# Shaping a nanobody against ferrous iron transport protein A

The target is bacterial ferrous iron transport protein A, and the binder is a nanobody, numbered sequentially along its chain. Nothing here has been made or tested in a lab, so every structure and every effect on binding is a prediction.

Target sequence: MSRYRYFPLISAPPERKLRIVEVLGGHGLRKRLFDLGFHKGDEIILDARGLLRGPILVRSVSSDTVVAIGRGIAQKIMVEIISDEE

Starting design: QVQLVESGGGLVQAGGSLRLSCAASRSMSDFILVGWYRQAPGKQRELVADILDDGRTHYADSVKGRFTIARDNAKNTAYLQMNSLKPEDTAVYYCNAYEYGSISGALWGQGTQVTVSS

Backbone model:
């Protein structure tokens, strides 16, 4: 069986560079995230100051924009861990 | 239940070295990411280093060049080699790991104390 290398954003390591690999929601969700600059292929960082019960804070690496994302939505954003070892 | 157990902590003089071990109760190959965090009294827990299943590593800026992380899948153990230790490295060090496909976040060890005296 293939090893699944992706995480829902809500469960991903904080303060580590991540890449969005898929958004599992419908067209409306994908368009809203796309308009905010968050789409497949984008590099993001999950903020460690994340709220235990509140929205997830996500920073775009390219634009330095921080967006608050609901936990239900964060479960639909699949990410992979990116190494910055170069 | 999966357990991570840290060892190798202790008291050491500044400039000295320690090697921490993180033993897993099941195959280390089940984990896509294994890492070390530390927490000093009164401070927030911070990432020190982690290593991916393919061997790629990541280090906090404060430890680059002094610390080295490795994983040994045959021994189900991850290591943190700490060289050129400073009093600022004094903390409880925690091992953690993320399983492939995990939806519940990391598994954590109980921690091992590292104390660096001047």
């Amino acid at each position: 069986m293939s090893r699944y290398r992706y995480f829902p954003l809500i469960s991903a390591p904080p303060e580590r560079k991540l890449r969005i690999v898929e958004v599992l929601g419908g067209h409306g969700l994908r368009k809203r995230l796309f308009d905010l600059g968050f789409h497949k292929g984008d590099e993001i960082i999950l903020d460690a100051r994340g709220l235990l019960r509140g929205p997830i804070l996500v920073r775009s690496v390219s634009s330095d924009t921080v967006v608050a994302i609901g936990r239900g939505i964060a479960q639909k954003i699949m990410v992979e861990i990116i190494s910055d070892e170069e | 239940q999966v357990q991570l157990v840290e060892s190798g902590g202790g008291l050491v003089q500044a400039g000295g070295s320690l090697r921490l071990s993180c033993a897993a109760s099941r195959s280390m190959s089940d984990f896509i990411l294994v890492g070390w965090y530390r927490q000093a009294p009164g401070k927030q827990r911070e990432l020190v280093a982690d290593i991916l299943d393919d061997g790629r590593t990541h280090y906090a800026d404060s430890v680059k060049g002094r610390f080295t992380i490795a994983r040994d899948n045959a021994k189900n153990t991850a290591y943190l080699q700490m060289n050129s230790l400073k009093p600022e490295d004094t903390a409880v060090y925690y091992c953690n790991a993320y399983e492939y496909g995990s939806i519940s976040g990391a598994l954590w060890g109980q921690g091992t104390q590292v104390t660096v005296s001047s």

The starting nanobody uses all three CDR loops. CDR1 lies against the target's Arg3, Arg5 and Phe7, and its Leu33 rests on the target's Pro13 and Ile81. In CDR2, Asp50 and Asp53 form salt bridges with the target's Arg16 and Arg5, respectively. CDR3 follows the target's N-terminal stretch from Arg3 to Pro13.

## The CDR3 face and its CDR2 neighbors

The first step combines T57H and Y98L, and predicted binding is improved. In CDR3, Tyr98 lies on the target's Phe7, Ala12 and Pro13, while the smaller Leu98 settles against Phe7 and Ser11. In CDR2, Thr57 has no steady partner, and His57 only grazes the target's Glu85.

The binder's Ile103 loses its hold on the target's Pro8 and Ser11, but salt bridges appear from Asp30, Asp54 and Arg56 to the target's Arg3, Arg5 and Glu86, respectively. Neither mutation can claim the credit alone, and both carry forward.

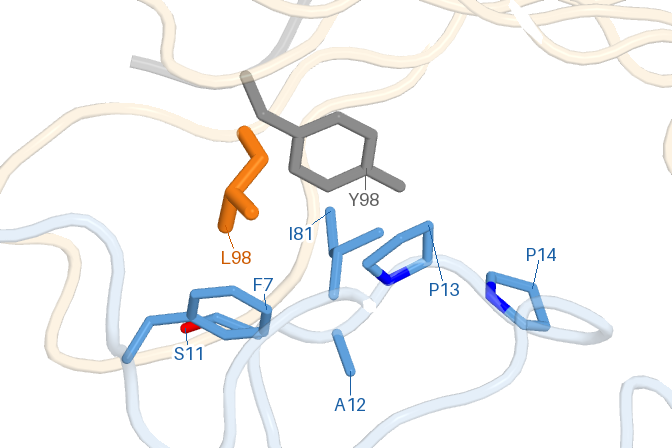
Y98L near the target's Phe7, Ser11, Ala12 and Pro13, with the old side chain in gray, the new one in orange and target residues in blue. In every panel, a dashed line is a polar contact in that particular model; the discussion ignores those that don't recur across predictions.

Next is D50G in CDR2, which is expected to hurt badly. Asp50 lies against the target's Arg16 and pairs with its positive charge. Glycine offers neither a side chain nor a charge, and the variant finds no reliable docking position. The mutation is dropped.

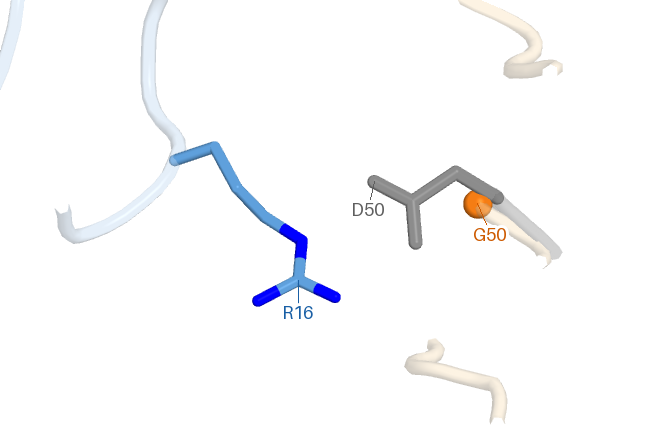
D50G beside the target's Arg16, with the variant overlaid on the earlier design's pose.

With A106M in CDR3, the modelled interaction gets stronger. Ala106 only brushes the target's Ile10 and Ser11, whereas methionine reaches Ala12 and Pro13. Its long, flexible, nonpolar side chain probably covers surface that alanine leaves open. The binder's Leu47 also meets the target's Glu15, and the backbone of Gly105 hydrogen-bonds to the target's Ser11, although the binder's Arg56 loses its salt bridge. Met106 joins the best design so far.

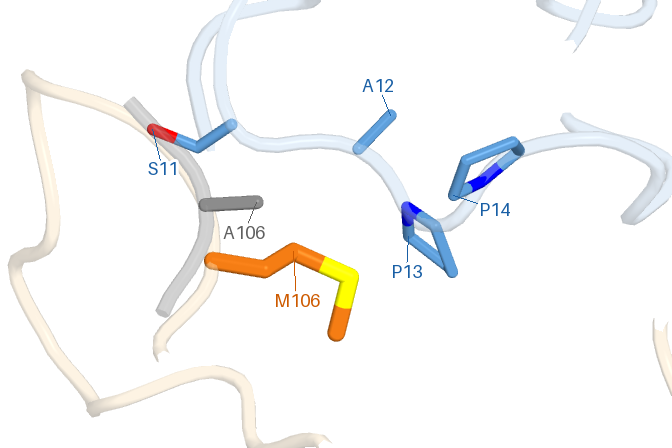
A106M alongside the target's Ser11, Ala12, Pro13 and Pro14.

Pairing H57T with M106E gives what is expected to be a much weaker binder. In the best design so far, His57 hydrogen-bonds to the target's Glu86, while threonine makes only glancing contact with Arg16 and Glu85. Glu106 leaves the target's Ala12 and Pro13 for Ser11.

Some packing is gained elsewhere, but the framework's Tyr37 and Gln44 let go of the target's Pro14 and Arg49, and the binder's Asp54 loses its salt bridge. A charge beside a nonpolar patch is a plausible culprit, though the two effects cannot be separated. Both mutations are discarded.

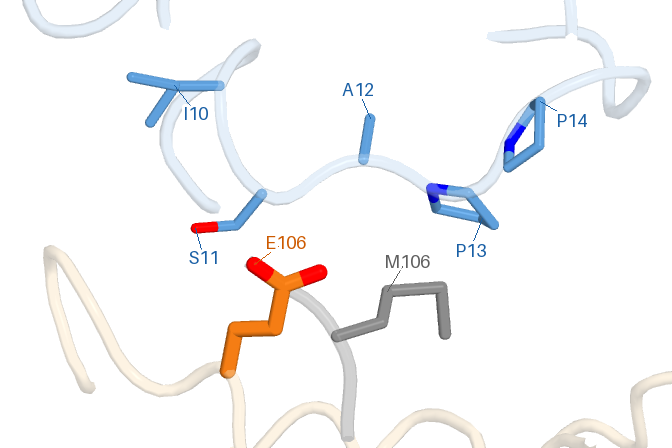
M106E next to the target's stretch from Ile10 to Pro14.

L98F ranks far lower than the best design so far. Phenylalanine keeps leucine's contacts with the target's Phe7 and Ser11 and adds Pro13, but its surroundings shift. The binder's Ser102 and Gly105 lose their hydrogen bonds to the target's Ser11, with Ile103 bonding there instead, and Ile32 comes off the target's Arg5. The ring may be too bulky for CDR3 to sit well, which would also fit the earlier move away from tyrosine. Leu98 stays.

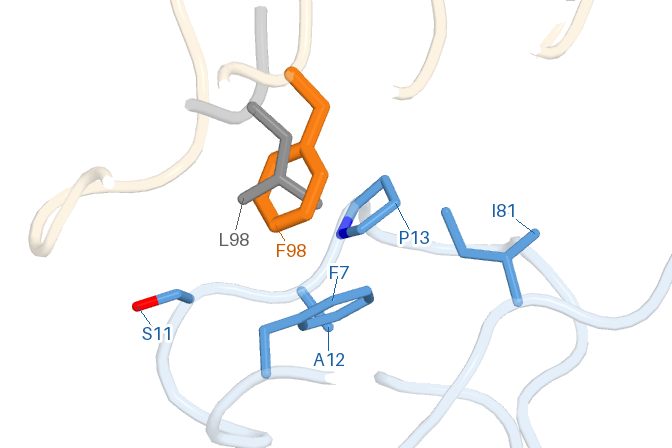
L98F among the target's Phe7, Ser11, Ala12, Pro13 and Ile81.

## CDR2 and the target's arginines

The next step is D50Q, and predicted binding is sharply reduced. Glutamine can form hydrogen bonds, but it is longer than aspartate and neutral, so it cannot replace the salt bridge to the target's Arg16. No dependable binding arrangement emerges.

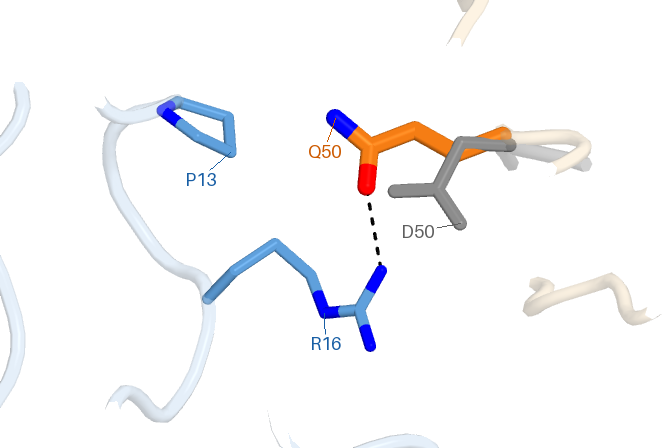
D50Q near the target's Pro13 and Arg16.

D50N is expected to hurt a great deal as well. Asparagine is almost the same size and shape as aspartate, yet the nanobody's placement again becomes uncertain. This close comparison suggests that the negative charge facing the target's Arg16 is what matters.

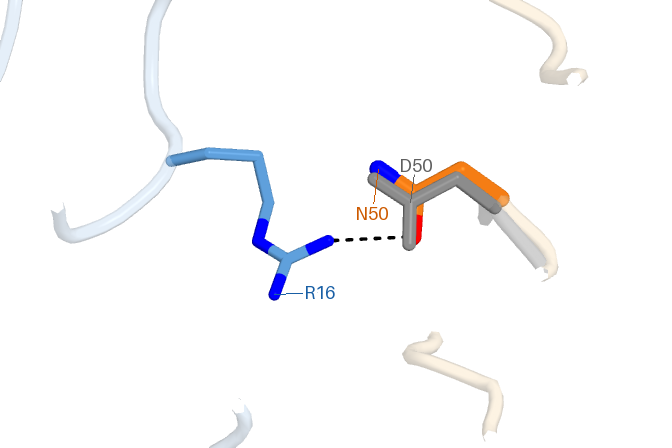
D50N opposite the target's Arg16.

When D50E and D53N are made together, the design ranks far lower, with no trustworthy pose to inspect. Glu50 keeps the charge that pairs with the target's Arg16 but carries it on a longer side chain. Asn53 removes the charge that pairs with the target's Arg5. Either could be responsible, so glutamate alone at position 50 remains an open question. Both aspartates stay.

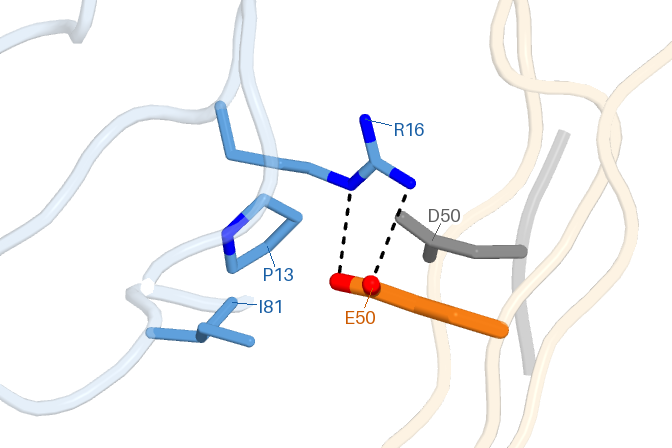
D50E with the target's Pro13, Arg16 and Ile81.

L52F makes the modelled interaction weaker. Like leucine, phenylalanine rests on the target's Ile81, so the ring finds no new partner. The binder's Leu33 gains contact with the target's Pro13, but Leu47, Arg56 and Ser102 lose theirs with the target's Glu15, Ser83 and Ser11. Extra nonpolar bulk seems to disturb the neighbors, and Leu52 is retained.

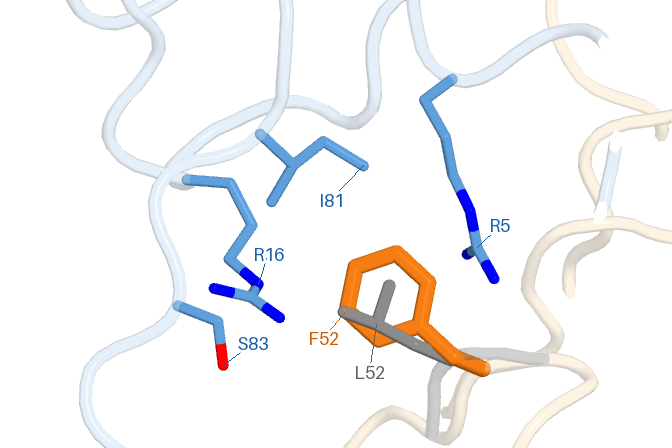
L52F surrounded by the target's Arg5, Arg16, Ile81 and Ser83.

## The edges of the interface

R56L with Y100V is expected to be a far weaker binder. In CDR2, Arg56 sits close to the like charge of the target's Arg5, but it also lies against Ser83. In CDR3, Tyr100 rests on the target's Arg3, where a flat ring suits the arginine side chain. With leucine and valine in their places, the complex cannot be modelled with confidence. Any relief of repulsion is apparently outweighed, though it is unclear which mutation does the harm. Neither is kept.

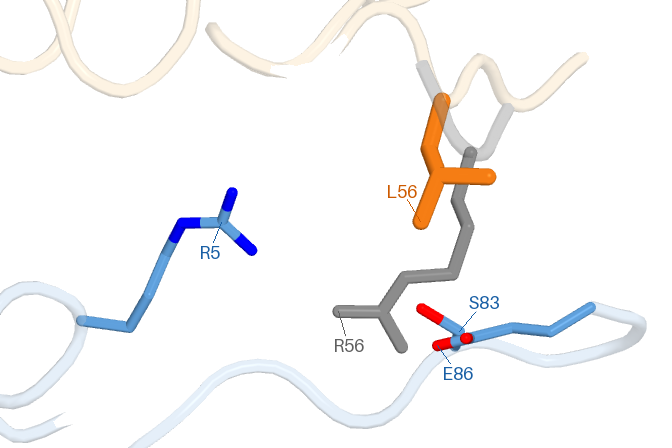
R56L near the target's Arg5, Ser83 and Glu86.

The following step joins H58D and Y100Q, and predicted binding is greatly reduced. His58 in CDR2 lies against the target's Arg16, whereas Asp58 ends up near the target's Asp84, where the negative charges should repel. Gln100 gives up tyrosine's contact with the target's Arg3 and only skims Tyr4. The binder's Ile32, Leu47 and Ser102 lose contacts too. Both mutations offer a plausible explanation, and both are set aside.

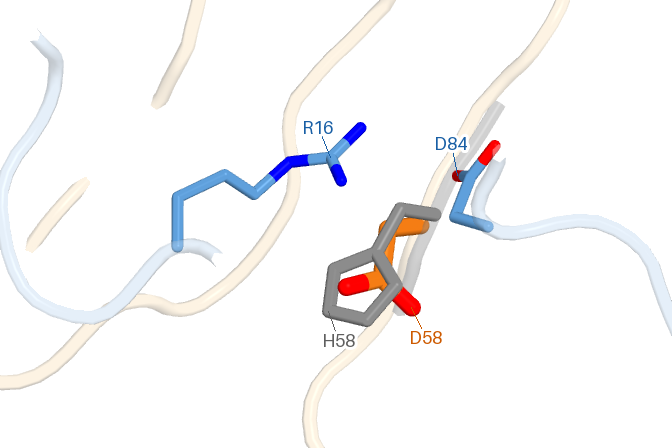
H58D with the target's Arg16 and Asp84.

I103R leaves predicted binding essentially unchanged. At this stage, Ile103 in CDR3 has only faint contact with the target's Pro8, Ile10, Ser11 and Gln75. Arg103 makes a backbone hydrogen bond to Gln75, but its charge finds no partner. This side chain appears to contribute little, and the best design so far keeps isoleucine.

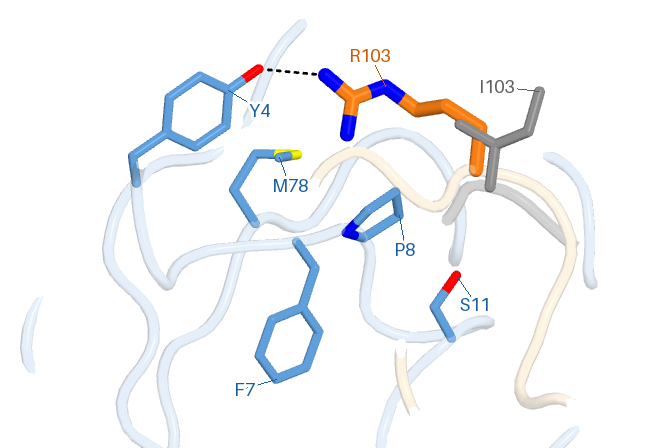
I103R near the target's Tyr4, Phe7, Pro8, Ser11 and Met78.

## Around the target's Ile81 and Pro13

L52E is expected to help. Where leucine rests on the target's Ile81, glutamate forms salt bridges with Arg5 and Arg16 and hydrogen-bonds to Ser83. The binder's Asp54 loses its own bridge to Arg5, but the trade is favorable. Read alongside L52F, this suggests that position 52 is better used to meet the flanking positive charges than to cover Ile81. Glu52 carries forward.

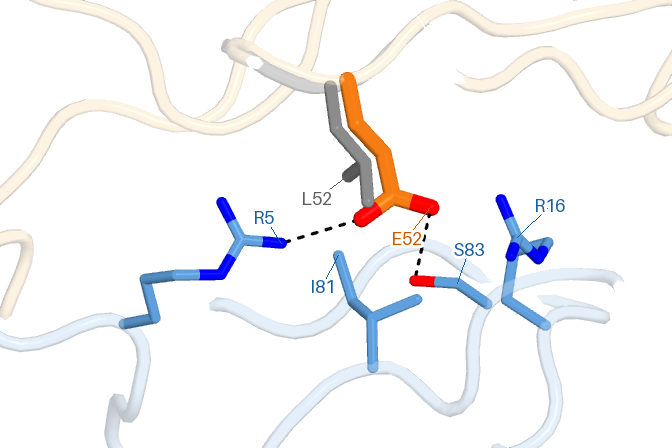
L52E among the target's Arg5, Arg16, Ile81 and Ser83.

L33E, in CDR1, makes the modelled interaction much weaker. Leu33 sits on the target's Pro13 and Ile81, both nonpolar, and with glutamate there the nanobody has no convincing placement. The likely cost is burying a charge against a surface that cannot pair with it.

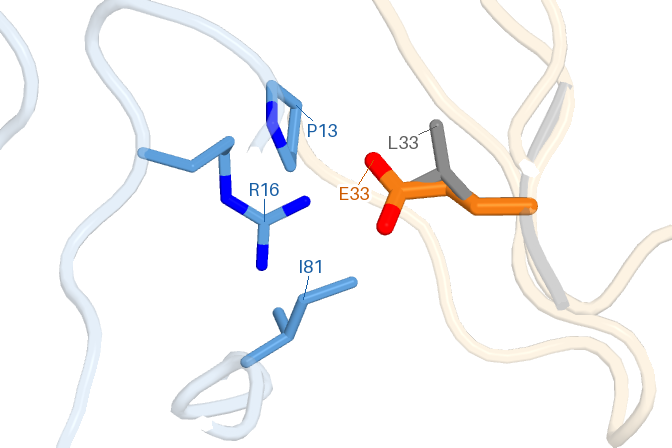
L33E near the target's Pro13, Arg16 and Ile81, with the variant overlaid on the earlier design's pose.

L33Y also ranks far lower. Tyrosine still touches the target's Pro13 and Ile81, but the binder's Asp30 loses its salt bridge to the target's Arg3, Ile32 leaves Arg5, and Leu47 loses its backbone hydrogen bond to Glu15. The larger ring may push the surrounding interface out of position. Leu33 remains.

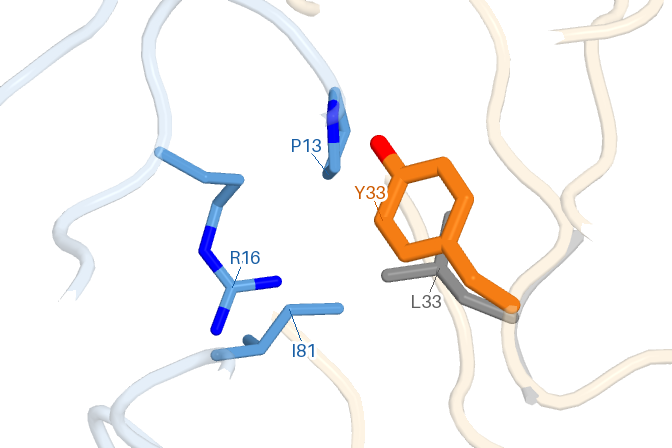
L33Y with the target's Pro13, Arg16 and Ile81.

With M106N, predicted binding is reduced. Asparagine exchanges methionine's packing on the target's Ala12 and Pro13 for hydrogen bonds to the backbone of Ser11 and Ala12. The binder's Trp108 gains contact with the target's Pro14, while Leu47 loses its backbone bond to Glu15. Nonpolar coverage seems more valuable here than hydrogen bonding, in keeping with the alanine and glutamate variants. Met106 stays.

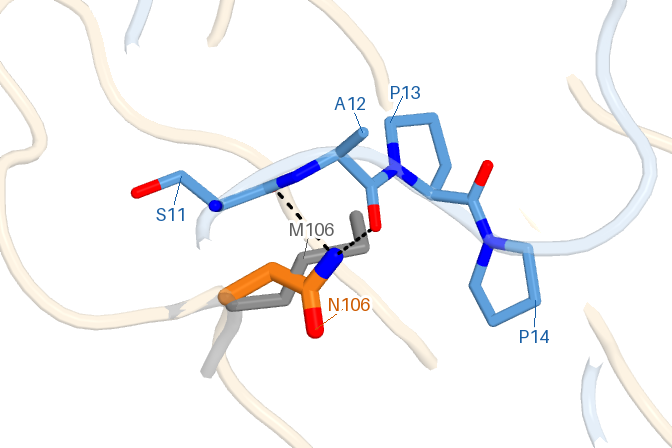
M106N beside the target's Ser11, Ala12, Pro13 and Pro14.

## What this target wants from a binder

The best design overall carries L52E, T57H, Y98L and A106M. It ranks far higher than the starting nanobody, and its interface is predicted with confidence.

Final design: QVQLVESGGGLVQAGGSLRLSCAASRSMSDFILVGWYRQAPGKQRELVADIEDDGRHHYADSVKGRFTIARDNAKNTAYLQMNSLKPEDTAVYYCNALEYGSISGMLWGQGTQVTVSS

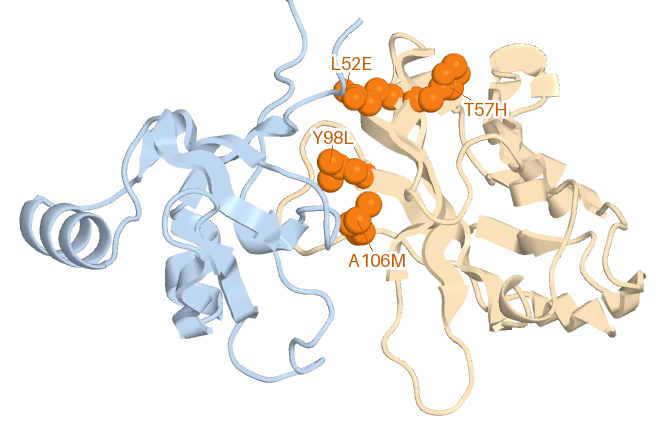
The whole final complex, with the target in pale blue, the binder in pale orange and the side chains that differ from the start as orange spheres.

The predictions favor negative charge facing the target's Arg5 and Arg16. The binder's Asp50 pairs with Arg16, and every neutral replacement tried fares poorly. Glu52 reaches both arginines, with Asp53 adding support at Arg5.

Against the target's Phe7, Ala12, Pro13 and Ile81, they favor nonpolar, nonaromatic side chains: leucine at binder positions 33 and 98, and methionine at 106. The binder's Tyr100, Arg56, His57 and His58 are reasonable to keep, although they were only ever changed together with another residue. Position 103 accepts either isoleucine or arginine.

The modelled results argue against aromatic rings at binder positions 33, 52 and 98, against charged or polar side chains at 33 and 106, and, less certainly, against an acid near the target's Asp84. Negative charge is favored where a target arginine can pair with it, and the nonpolar patch is best covered by side chains that leave their neighbors' contacts intact.